Antibody substitutions at a helical face of a Spirochaetota HPt domain

A glutamate ringed by antibody hydroxyl groups is the most distinctive residue of the site examined here. It lies on a helical face of the target, an HPt domain-containing protein from Spirochaetota, and the binder is an antibody Fv. All structures and outcomes are computed, so statements about binding describe the quality of a modelled interface that no experiment has tested.

Target sequence: MDANDIFKGMEGIRKEYLINILEQGEKIKTLFLDGNIQNHLPEIRTFAHQISGSGSSYGFEFITEAGRSISSGVKNEEYQDTLKIIQNLLVKIKETVKTL

Starting Fv: VH: EVQLLESGGGLVQPGGSLRLSCAASGFTDDVYYLSWVRQAPGKGLEWVSAISVYLGSIYYADSVKGRFTISRDNSKNTLYLQMNSLRAEDTAVYYCARQTISTFFSFDLWGRGTLVTVSS VL: QSVLTQPPSVSAAPGQKVTISCSGSSSIIGFLEISWYQQLPGTAPKLLIYDNDERPSGIPDRFSGSKSGTSATLGITGLQTGDEADYYCGTNGGAPGHVVFGGGTKLTVL

Co-folded model of the target and the binder:
């Protein structure tokens, strides 16, 4: 097994992680636009917890930081600011996937 | 050359079944969904179903949940739509379409479509 | 109950400019990416604009996209008779891969 095979395997795992977070995050973003955000808070909190616990492990500190900011924004009922954080996160994920 | 080619459309009675196929060829490595989008005669576009080729995740429009099943044969790079319990309102041209991350999951490639007519 | 609303038709003369609107809530227009599709008579749709204002390769720069407030706009300059088509806007429908389309706008070049 040469170094190129190892790097391809690790890039594939990191790319899969990013795409999974992107899919979840796009759904979460639209939940904020639903007029009944209170019905979606558990799902949004779960998302924030999952990405804050995993981003750094895959080498994506910006994902961990976004997860903490989303959690804080939901707790403090700062929904418009939190939606902007989610939008910026998803844009950066899309850009990062293109480089891999 | 990158192409999508649908087949399997035809005339079927209400309550019947039909299976659509979409052969995909020439794709490079990119993050994408394969989707079915339909267009009733004289009407607009309606998304039906998608599969994430990278993750295998599957999604349906509410109007078809429980009646339609999307699937993919990875070895043949072929997308399927199994349509059961067909209704008159399912009459449409069915397009196979691709959504890549490069175009922010817009429908950047479309097949020619295949016509499904549900009529007594 | 369309999420995105388009005028049913617009018209303009060859060589002129036309705009096609796609109206939605300020939240949808402000935070979701808008795409535009052209469907020539008897053919499949084709992507014209993605991510509000980006053109895929092969789409000439006389097609442009923009958005502001509650509306997204497709602009077409230097109109040609070959531009007669139906035009659809689309946006994220809440599930991965899900796109919600506007009702479509028929462009006539007179």
């Amino acid at each position: 097994m040469d170094a190129n095979d190892i790097f391809k395997g690790m890039e594939g795992i990191r790319k899969e992680y990013l795409i999974n977070i992107l899919e979840q995050g796009e759904k979460i973003k639209t939940l904020f636009l639903d007029g009944n955000i209170q019905n979606h808070l558990p799902e949004i909190r779960t998302f924030a917890h999952q990405i804050s616990g995993s981003g750094s492990s895959y080498g994506f500190e910006f994902i961990t930081e976004a997860g903490r900011s989303i959690s804080s924004g939901v707790k403090n009922e700062e929904y418009q600011d939190t939606l902007k954080i989610i939008q910026n996160l998803l844009v950066k994920i899309k850009e990062t996937v293109k480089t891999l | 050359e990158v192409q999508l080619l649908e087949s399997g459309g035809g005339l079927v009675q209400p309550g019947g079944s039909l299976r659509l196929s979409c052969a995909a060829s020439g794709f490079t490595d990119d993050v994408y969904y394969l989707s079915w989008v339909r267009q009733a005669p004289g009407k607009g576009l309606e998304w039906v179903s998608a599969i994430s080729v990278y993750l295998g995740s599957i999604y349906y429009a509410d109007s078809v949940k429980g009646r339609f099943t999307i699937s993919r044969d990875n070895s043949k790079n072929t997308l399927y739509l199994q349509m059961n319990s067909l209704r008159a309102e399912d009459t449409a041209v069915y397009y196979c379409a691709r959504q890549t991350i490069s175009t922010f999951f817009s429908f950047d490639l479309w097949g020619r479509g295949t016509l499904v007519t549900v009529s007594s | 109950q369309s999420v995105l609303t388009q005028p049913p038709s617009v018209s303009a003369a060859p060589g002129q400019k036309v705009t096609i609107s796609c109206s939605g809530s300020s939240s949808i227009i402000g935070f979701l990416e808008i795409s535009w599709y052209q469907q020539l008579p008897g053919t499949a749709p084709k992507l014209l604009i993605y991510d509000n204002d980006e053109r895929p390769s092969g789409i000439p720069d006389r097609f442009s996209g923009s958005k502001s407030g509650t509306s997204a706009t497709l602009g077409i300059t230097g109109l040609q008779t070959g531009d007669e088509a139906d035009y659809y806007c689309g946006t994220n429908g809440g599930a991965p891969g899900h796109v919600v389309f506007g009702g479509g706008t028929k462009l006539t070049v007179l």

Numbering is sequential along each chain and follows no antibody scheme. The glutamate is target Glu23, which initially accepts hydrogen bonds from heavy-chain Tyr33, Ser52 and Tyr59. Each mutant is built on and compared with the reference, meaning the best design so far.

Heavy-chain p.Val53Gly, in CDR-H2, is predicted to diminish binding. The valine has no stable contact with the target, and the mutant cannot be placed with confidence, so contacts do not explain the loss. Glycine may loosen the loop in this sequence background.

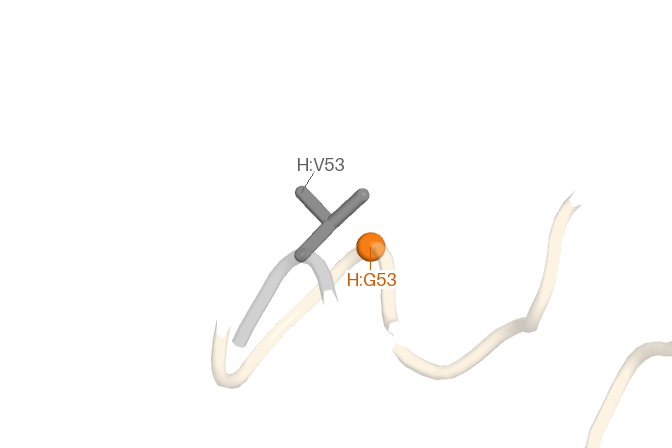
Heavy-chain p.Val53Gly, with the old side chain gray and the new one orange; target residues, blue in close-ups, are too distant to appear here. Only one of the repeated predictions is pictured each time, with dashes for its possible hydrogen bonds; the text follows the consensus of the predictions, so the two can differ.

With light-chain p.Asn92Arg, in CDR-L3, predicted affinity is far lower. The asparagine hydrogen-bonds to target Glu26, whereas the mutant has no reliable binding geometry. Although arginine could in principle pair with glutamate, its long, charged side chain probably fits poorly here.

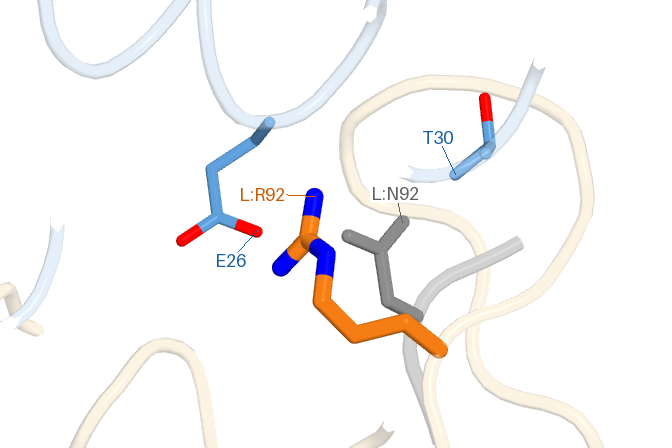
Light-chain p.Asn92Arg beside target Glu26 and Thr30.

The CDR-L1 mutant light-chain p.Glu33Gln is predicted to bind far worse. The original glutamate forms a salt bridge with target Lys29 and a hydrogen bond with target Gln87, while lying near the like charge of target Glu26. Glutamine would remove that repulsion, yet no dependable complex emerges, suggesting that the negative charge is worth more than it costs.

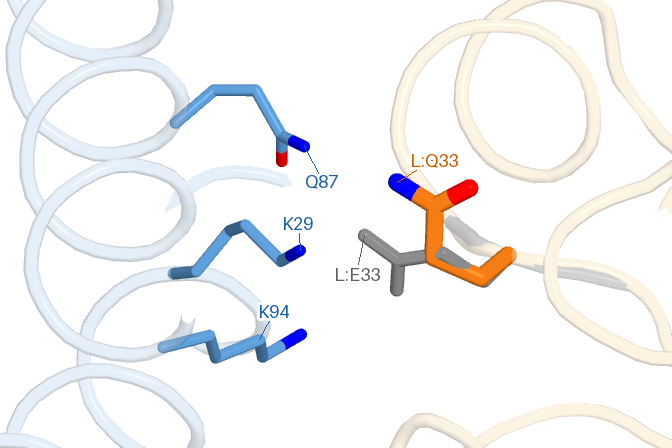
Light-chain p.Glu33Gln, laid onto the earlier design's pose, with target Lys29, Gln87 and Lys94.

Heavy-chain p.Tyr33Phe + p.Tyr59Phe is predicted to diminish binding. These tyrosines, in CDR-H1 and CDR-H2, both hydrogen-bond to target Glu23. Phenylalanine retains the rings without the hydroxyls, and the mutant's placement becomes uncertain. The carboxylate probably needs these donors, although their separate contributions are unresolved.

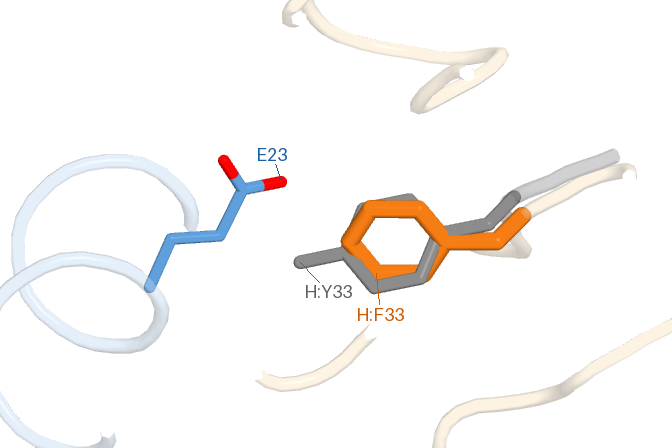
Heavy-chain p.Tyr33Phe next to target Glu23.

Light-chain p.Gly93Tyr, in CDR-L3, is predicted to boost binding greatly. Where glycine makes no lasting contact, tyrosine rests against target Thr30 and Leu33 and hydrogen-bonds to target Asp34. The light-chain Gly94 backbone also gains a hydrogen bond to target Thr30, while heavy-chain Tyr59 and light-chain Pro96 meet target Lys27. Target Glu26 loses both its bond to light-chain Asn92 and its unfavorable proximity to light-chain Glu33. The tyrosine appears to suit a patch that offers nonpolar surface for a ring and an acceptor for a hydroxyl. This mutant becomes the reference.

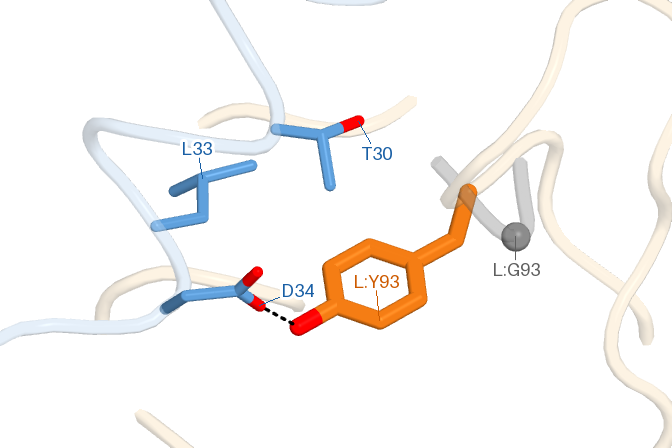
Light-chain p.Gly93Tyr with target Thr30, Leu33 and Asp34.

For heavy-chain p.Phe105Leu, in CDR-H3, predicted affinity is lower. Phenylalanine lies against target Leu22, and the smaller leucine does not maintain that contact. A salt bridge appears between light-chain Glu33 and target Lys94, while one between heavy-chain Asp30 and target Lys15 disappears. Hydrophobicity without the reach of the ring seems insufficient.

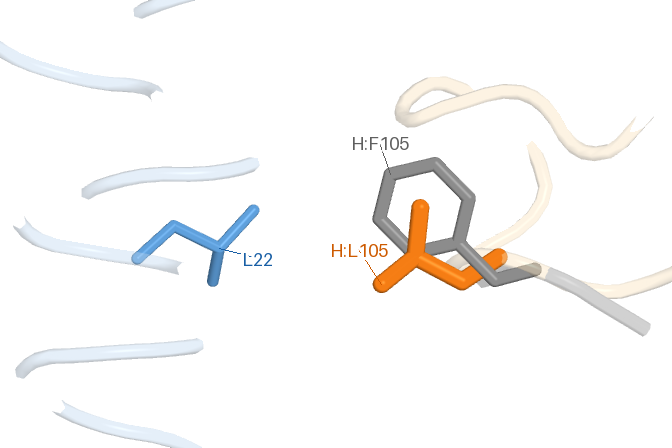
Heavy-chain p.Phe105Leu near target Leu22.

Light-chain p.Gly94Gln + p.Pro96Trp is predicted to bind far worse. In the reference, the glycine backbone bonds to target Thr30 and the proline touches target Glu23 and Lys27; the mutant yields no trustworthy pose. The larger side chains may crowd or reshape CDR-L3, but neither can be blamed individually.

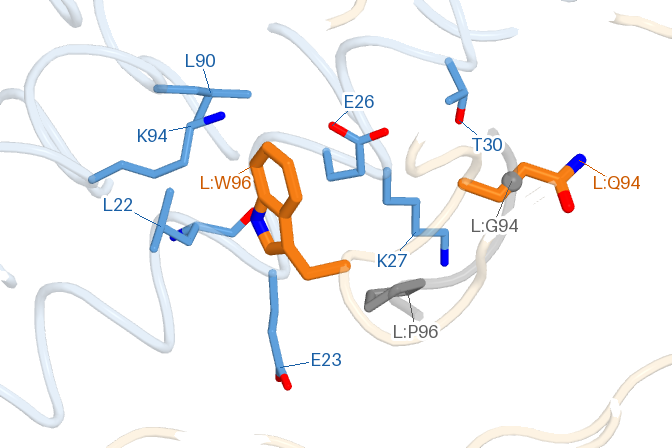
Light-chain p.Gly94Gln + p.Pro96Trp amid target residues including Glu23, Glu26, Lys27 and Thr30.

Heavy-chain p.Tyr59Asn + p.Ile101Val gives a lower predicted affinity. Asparagine keeps neither the tyrosine's hydrogen bond to target Glu23 nor its packing against target Lys27. In CDR-H3, valine still meets target Lys94 but no longer reaches target Val97. Light-chain Tyr93 also loses contact with target Leu33. Both replacements may be too short, though their effects cannot be separated.

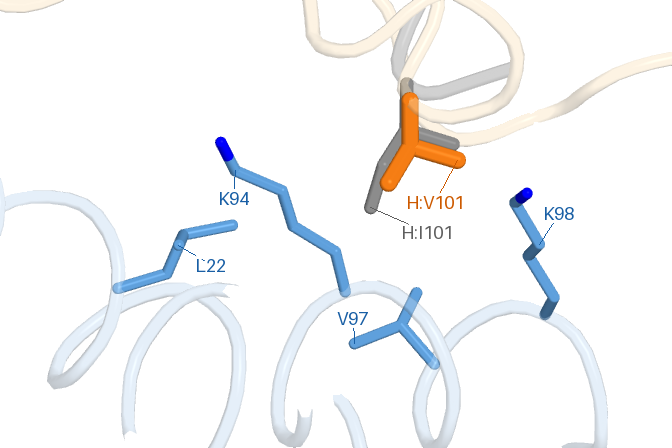
Heavy-chain p.Ile101Val with target Leu22, Lys94, Val97 and Lys98.

In CDR-H2, heavy-chain p.Leu55Pro is predicted to diminish binding sharply. Leucine spans target Glu16, Ile19, Asn20 and Glu23, whereas proline only grazes Asn20. Heavy-chain Tyr33 and Ser52 lose their bonds to target Glu23, and heavy-chain Asp30 its bridge to target Lys15. New contacts with target Phe7 and Gln87 do not compensate. Proline probably both removes packing surface and distorts the loop.

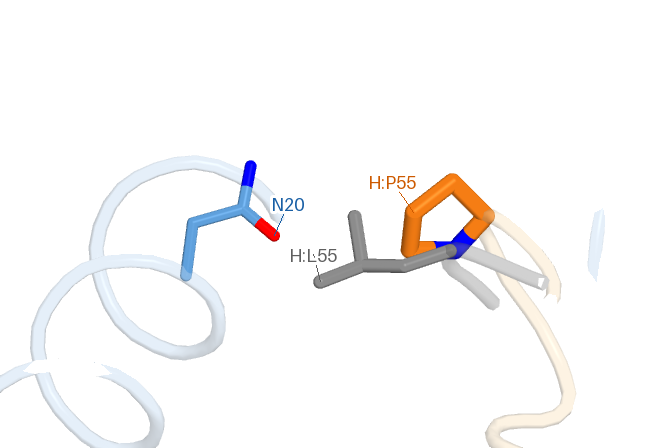
Heavy-chain p.Leu55Pro near target Asn20, with the old binder laid onto the new pose.

Heavy-chain p.Ser52Asn, in the same loop, is predicted to bind better. Both side chains hydrogen-bond to target Glu23, and heavy-chain Tyr59 and light-chain Pro96 actually lose their packing against target Lys27. The longer amide may offer better bonding geometry, but the contacts alone do not account for the gain. The substitution joins light-chain Tyr93 in the reference.

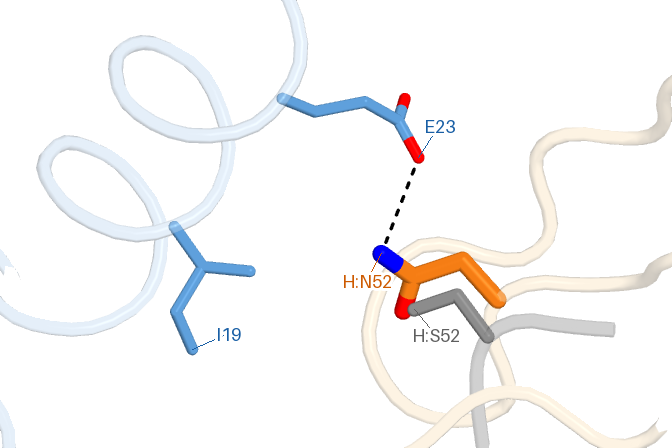
Heavy-chain p.Ser52Asn with target Ile19 and Glu23.

With light-chain p.Gly94Thr, predicted affinity is lower. The backbone hydrogen bond to target Thr30 gives way to a marginal contact, and light-chain Ile28 parts from target Leu33. Glycine may allow a backbone conformation that a branched residue adopts less readily.

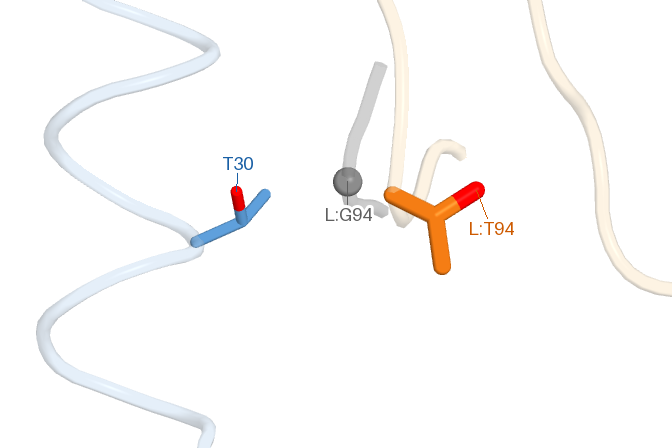
Light-chain p.Gly94Thr beside target Thr30.

The combination heavy-chain p.Tyr33Phe + light-chain p.Glu33Asn is predicted to bind far worse. It removes a hydroxyl bonded to target Glu23 and the charge paired with target Lys29, and the Fv has no convincing placement. This agrees with the earlier mutants at these positions without isolating either substitution.

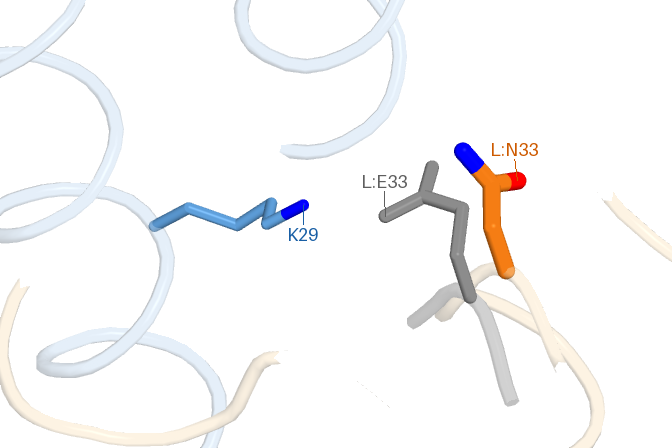
Light-chain p.Glu33Asn near target Lys29.

Heavy-chain p.Tyr54Ser, in CDR-H2, is predicted to diminish binding. The tyrosine covers target Lys15, Glu16 and Ile19, of which serine retains only Ile19. Contacts in CDR-H1 shift as well: heavy-chain Asp29 replaces Asp30 opposite target Lys15, and heavy-chain Tyr32 replaces Val31 on target Ile19 while also reaching target Leu22. These adjustments apparently cannot make up for the broad ring.

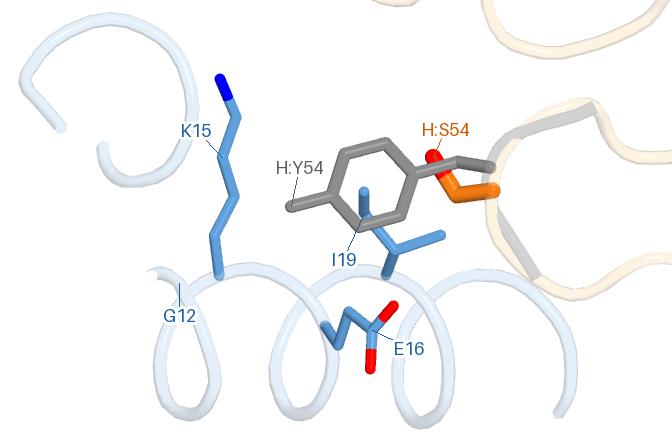
Heavy-chain p.Tyr54Ser with target Gly12, Lys15, Glu16 and Ile19.

Light-chain p.Asn92Leu leaves predicted affinity essentially unchanged. Either residue only brushes target Thr30, although the mutant adds a backbone hydrogen bond between light-chain Phe31 and target Lys29. With the bond to target Glu26 already absent, a neutral residue of similar size seems tolerable. The reference keeps its asparagine.

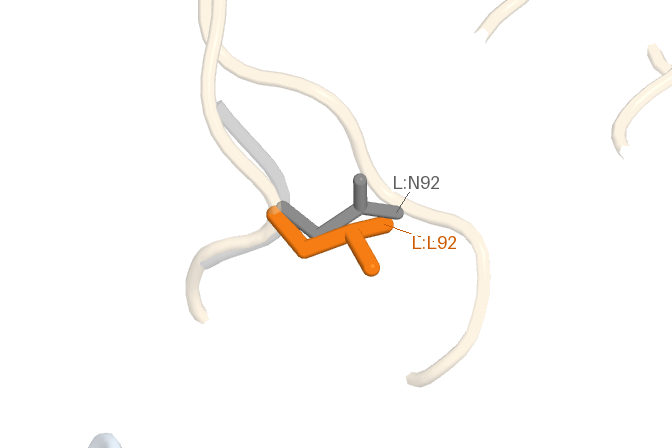
Light-chain p.Asn92Leu, with no target residue near enough to draw.

Heavy-chain p.Val53Gly + light-chain p.Ala95Ser is predicted to boost binding. Neither position holds a stable target contact before or after, so the effect is presumably indirect, through the shapes of CDR-H2 and CDR-L3. Heavy-chain Tyr59 and light-chain Pro96 return to target Lys27. Light-chain Tyr93 recovers a bond to target Asp34 that has lapsed in the reference but leaves target Thr30, and light-chain Glu33 loses its bridge to target Lys29. Since the glycine alone is unfavorable in the starting Fv, either the serine or the altered background may make the difference. Both substitutions are carried into the reference.

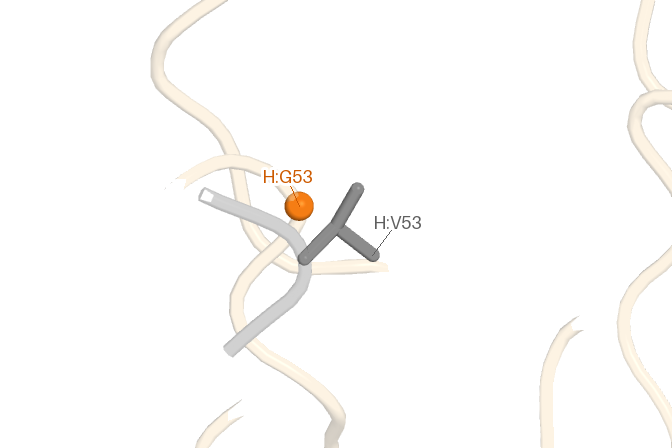
Heavy-chain p.Val53Gly, with no target residue within drawing range.

The mutant light-chain p.Pro96Tyr is predicted to bind worse. Tyrosine exchanges the proline's contacts with target Glu23 and Lys27 for packing against target Leu22, Glu26 and Lys94 and a hydrogen bond to Glu26. The light chain gains polar contacts with target Lys29, but light-chain Glu33 parts from target Gln87, light-chain Tyr93 from target Leu33, and heavy-chain Tyr59 from target Lys27. The large ring seems to make its own contacts at the expense of the surrounding fit.

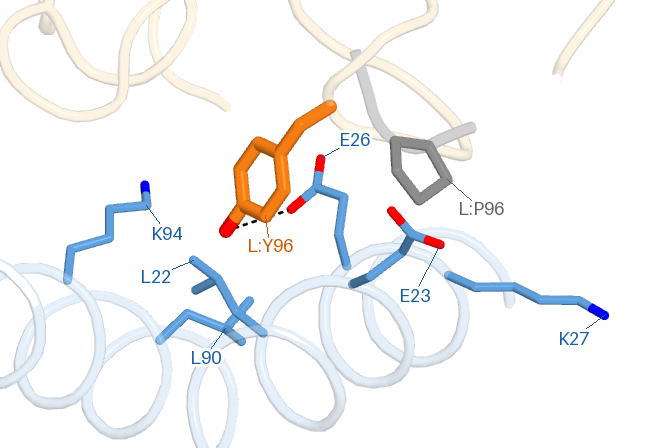
Light-chain p.Pro96Tyr among target Leu22, Glu23, Glu26, Lys27, Leu90 and Lys94.

The best design overall carries heavy-chain p.Ser52Asn + p.Val53Gly and light-chain p.Gly93Tyr + p.Ala95Ser. Its interface is modelled with confidence, and its predicted affinity is far higher than that of the starting Fv.

Final Fv: VH: EVQLLESGGGLVQPGGSLRLSCAASGFTDDVYYLSWVRQAPGKGLEWVSAINGYLGSIYYADSVKGRFTISRDNSKNTLYLQMNSLRAEDTAVYYCARQTISTFFSFDLWGRGTLVTVSS VL: QSVLTQPPSVSAAPGQKVTISCSGSSSIIGFLEISWYQQLPGTAPKLLIYDNDERPSGIPDRFSGSKSGTSATLGITGLQTGDEADYYCGTNYGSPGHVVFGGGTKLTVL

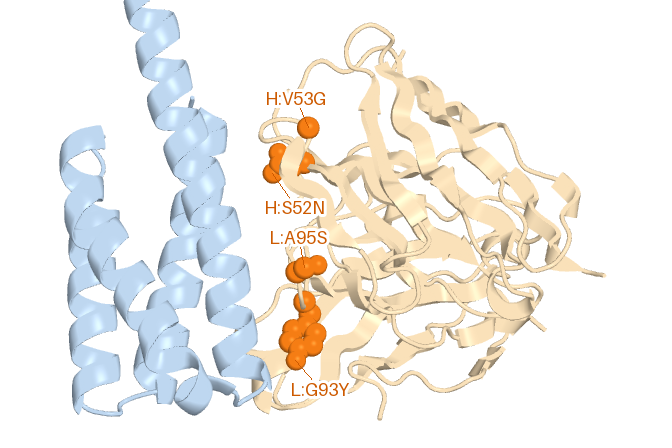
The whole final complex, with the target pale blue, the binder pale orange and side chains that differ from the start as orange spheres.

The predictions favor a binder that surrounds target Glu23 with hydrogen-bond donors, here heavy-chain Tyr33, Asn52, Ser57 and Tyr59. Around this polar center they favor substantial packing side chains: heavy-chain Tyr54 and Leu55 over target Ile19, heavy-chain Phe105 against target Leu22 and, less certainly, heavy-chain Ile101 against target Val97. Light-chain Tyr93, reaching target Leu33 and Asp34, supplies the largest predicted gain, and its loop does best with compact light-chain Gly94 and Pro96. Glutamate is preferred at light-chain position 33, even though the final model retains its bond to target Gln87 without the salt bridge. The predictions argue against removing donors around target Glu23, shrinking the packing residues, placing proline at heavy-chain position 55, neutralizing light-chain Glu33, introducing arginine at light-chain position 92, or enlarging light-chain positions 94 and 96.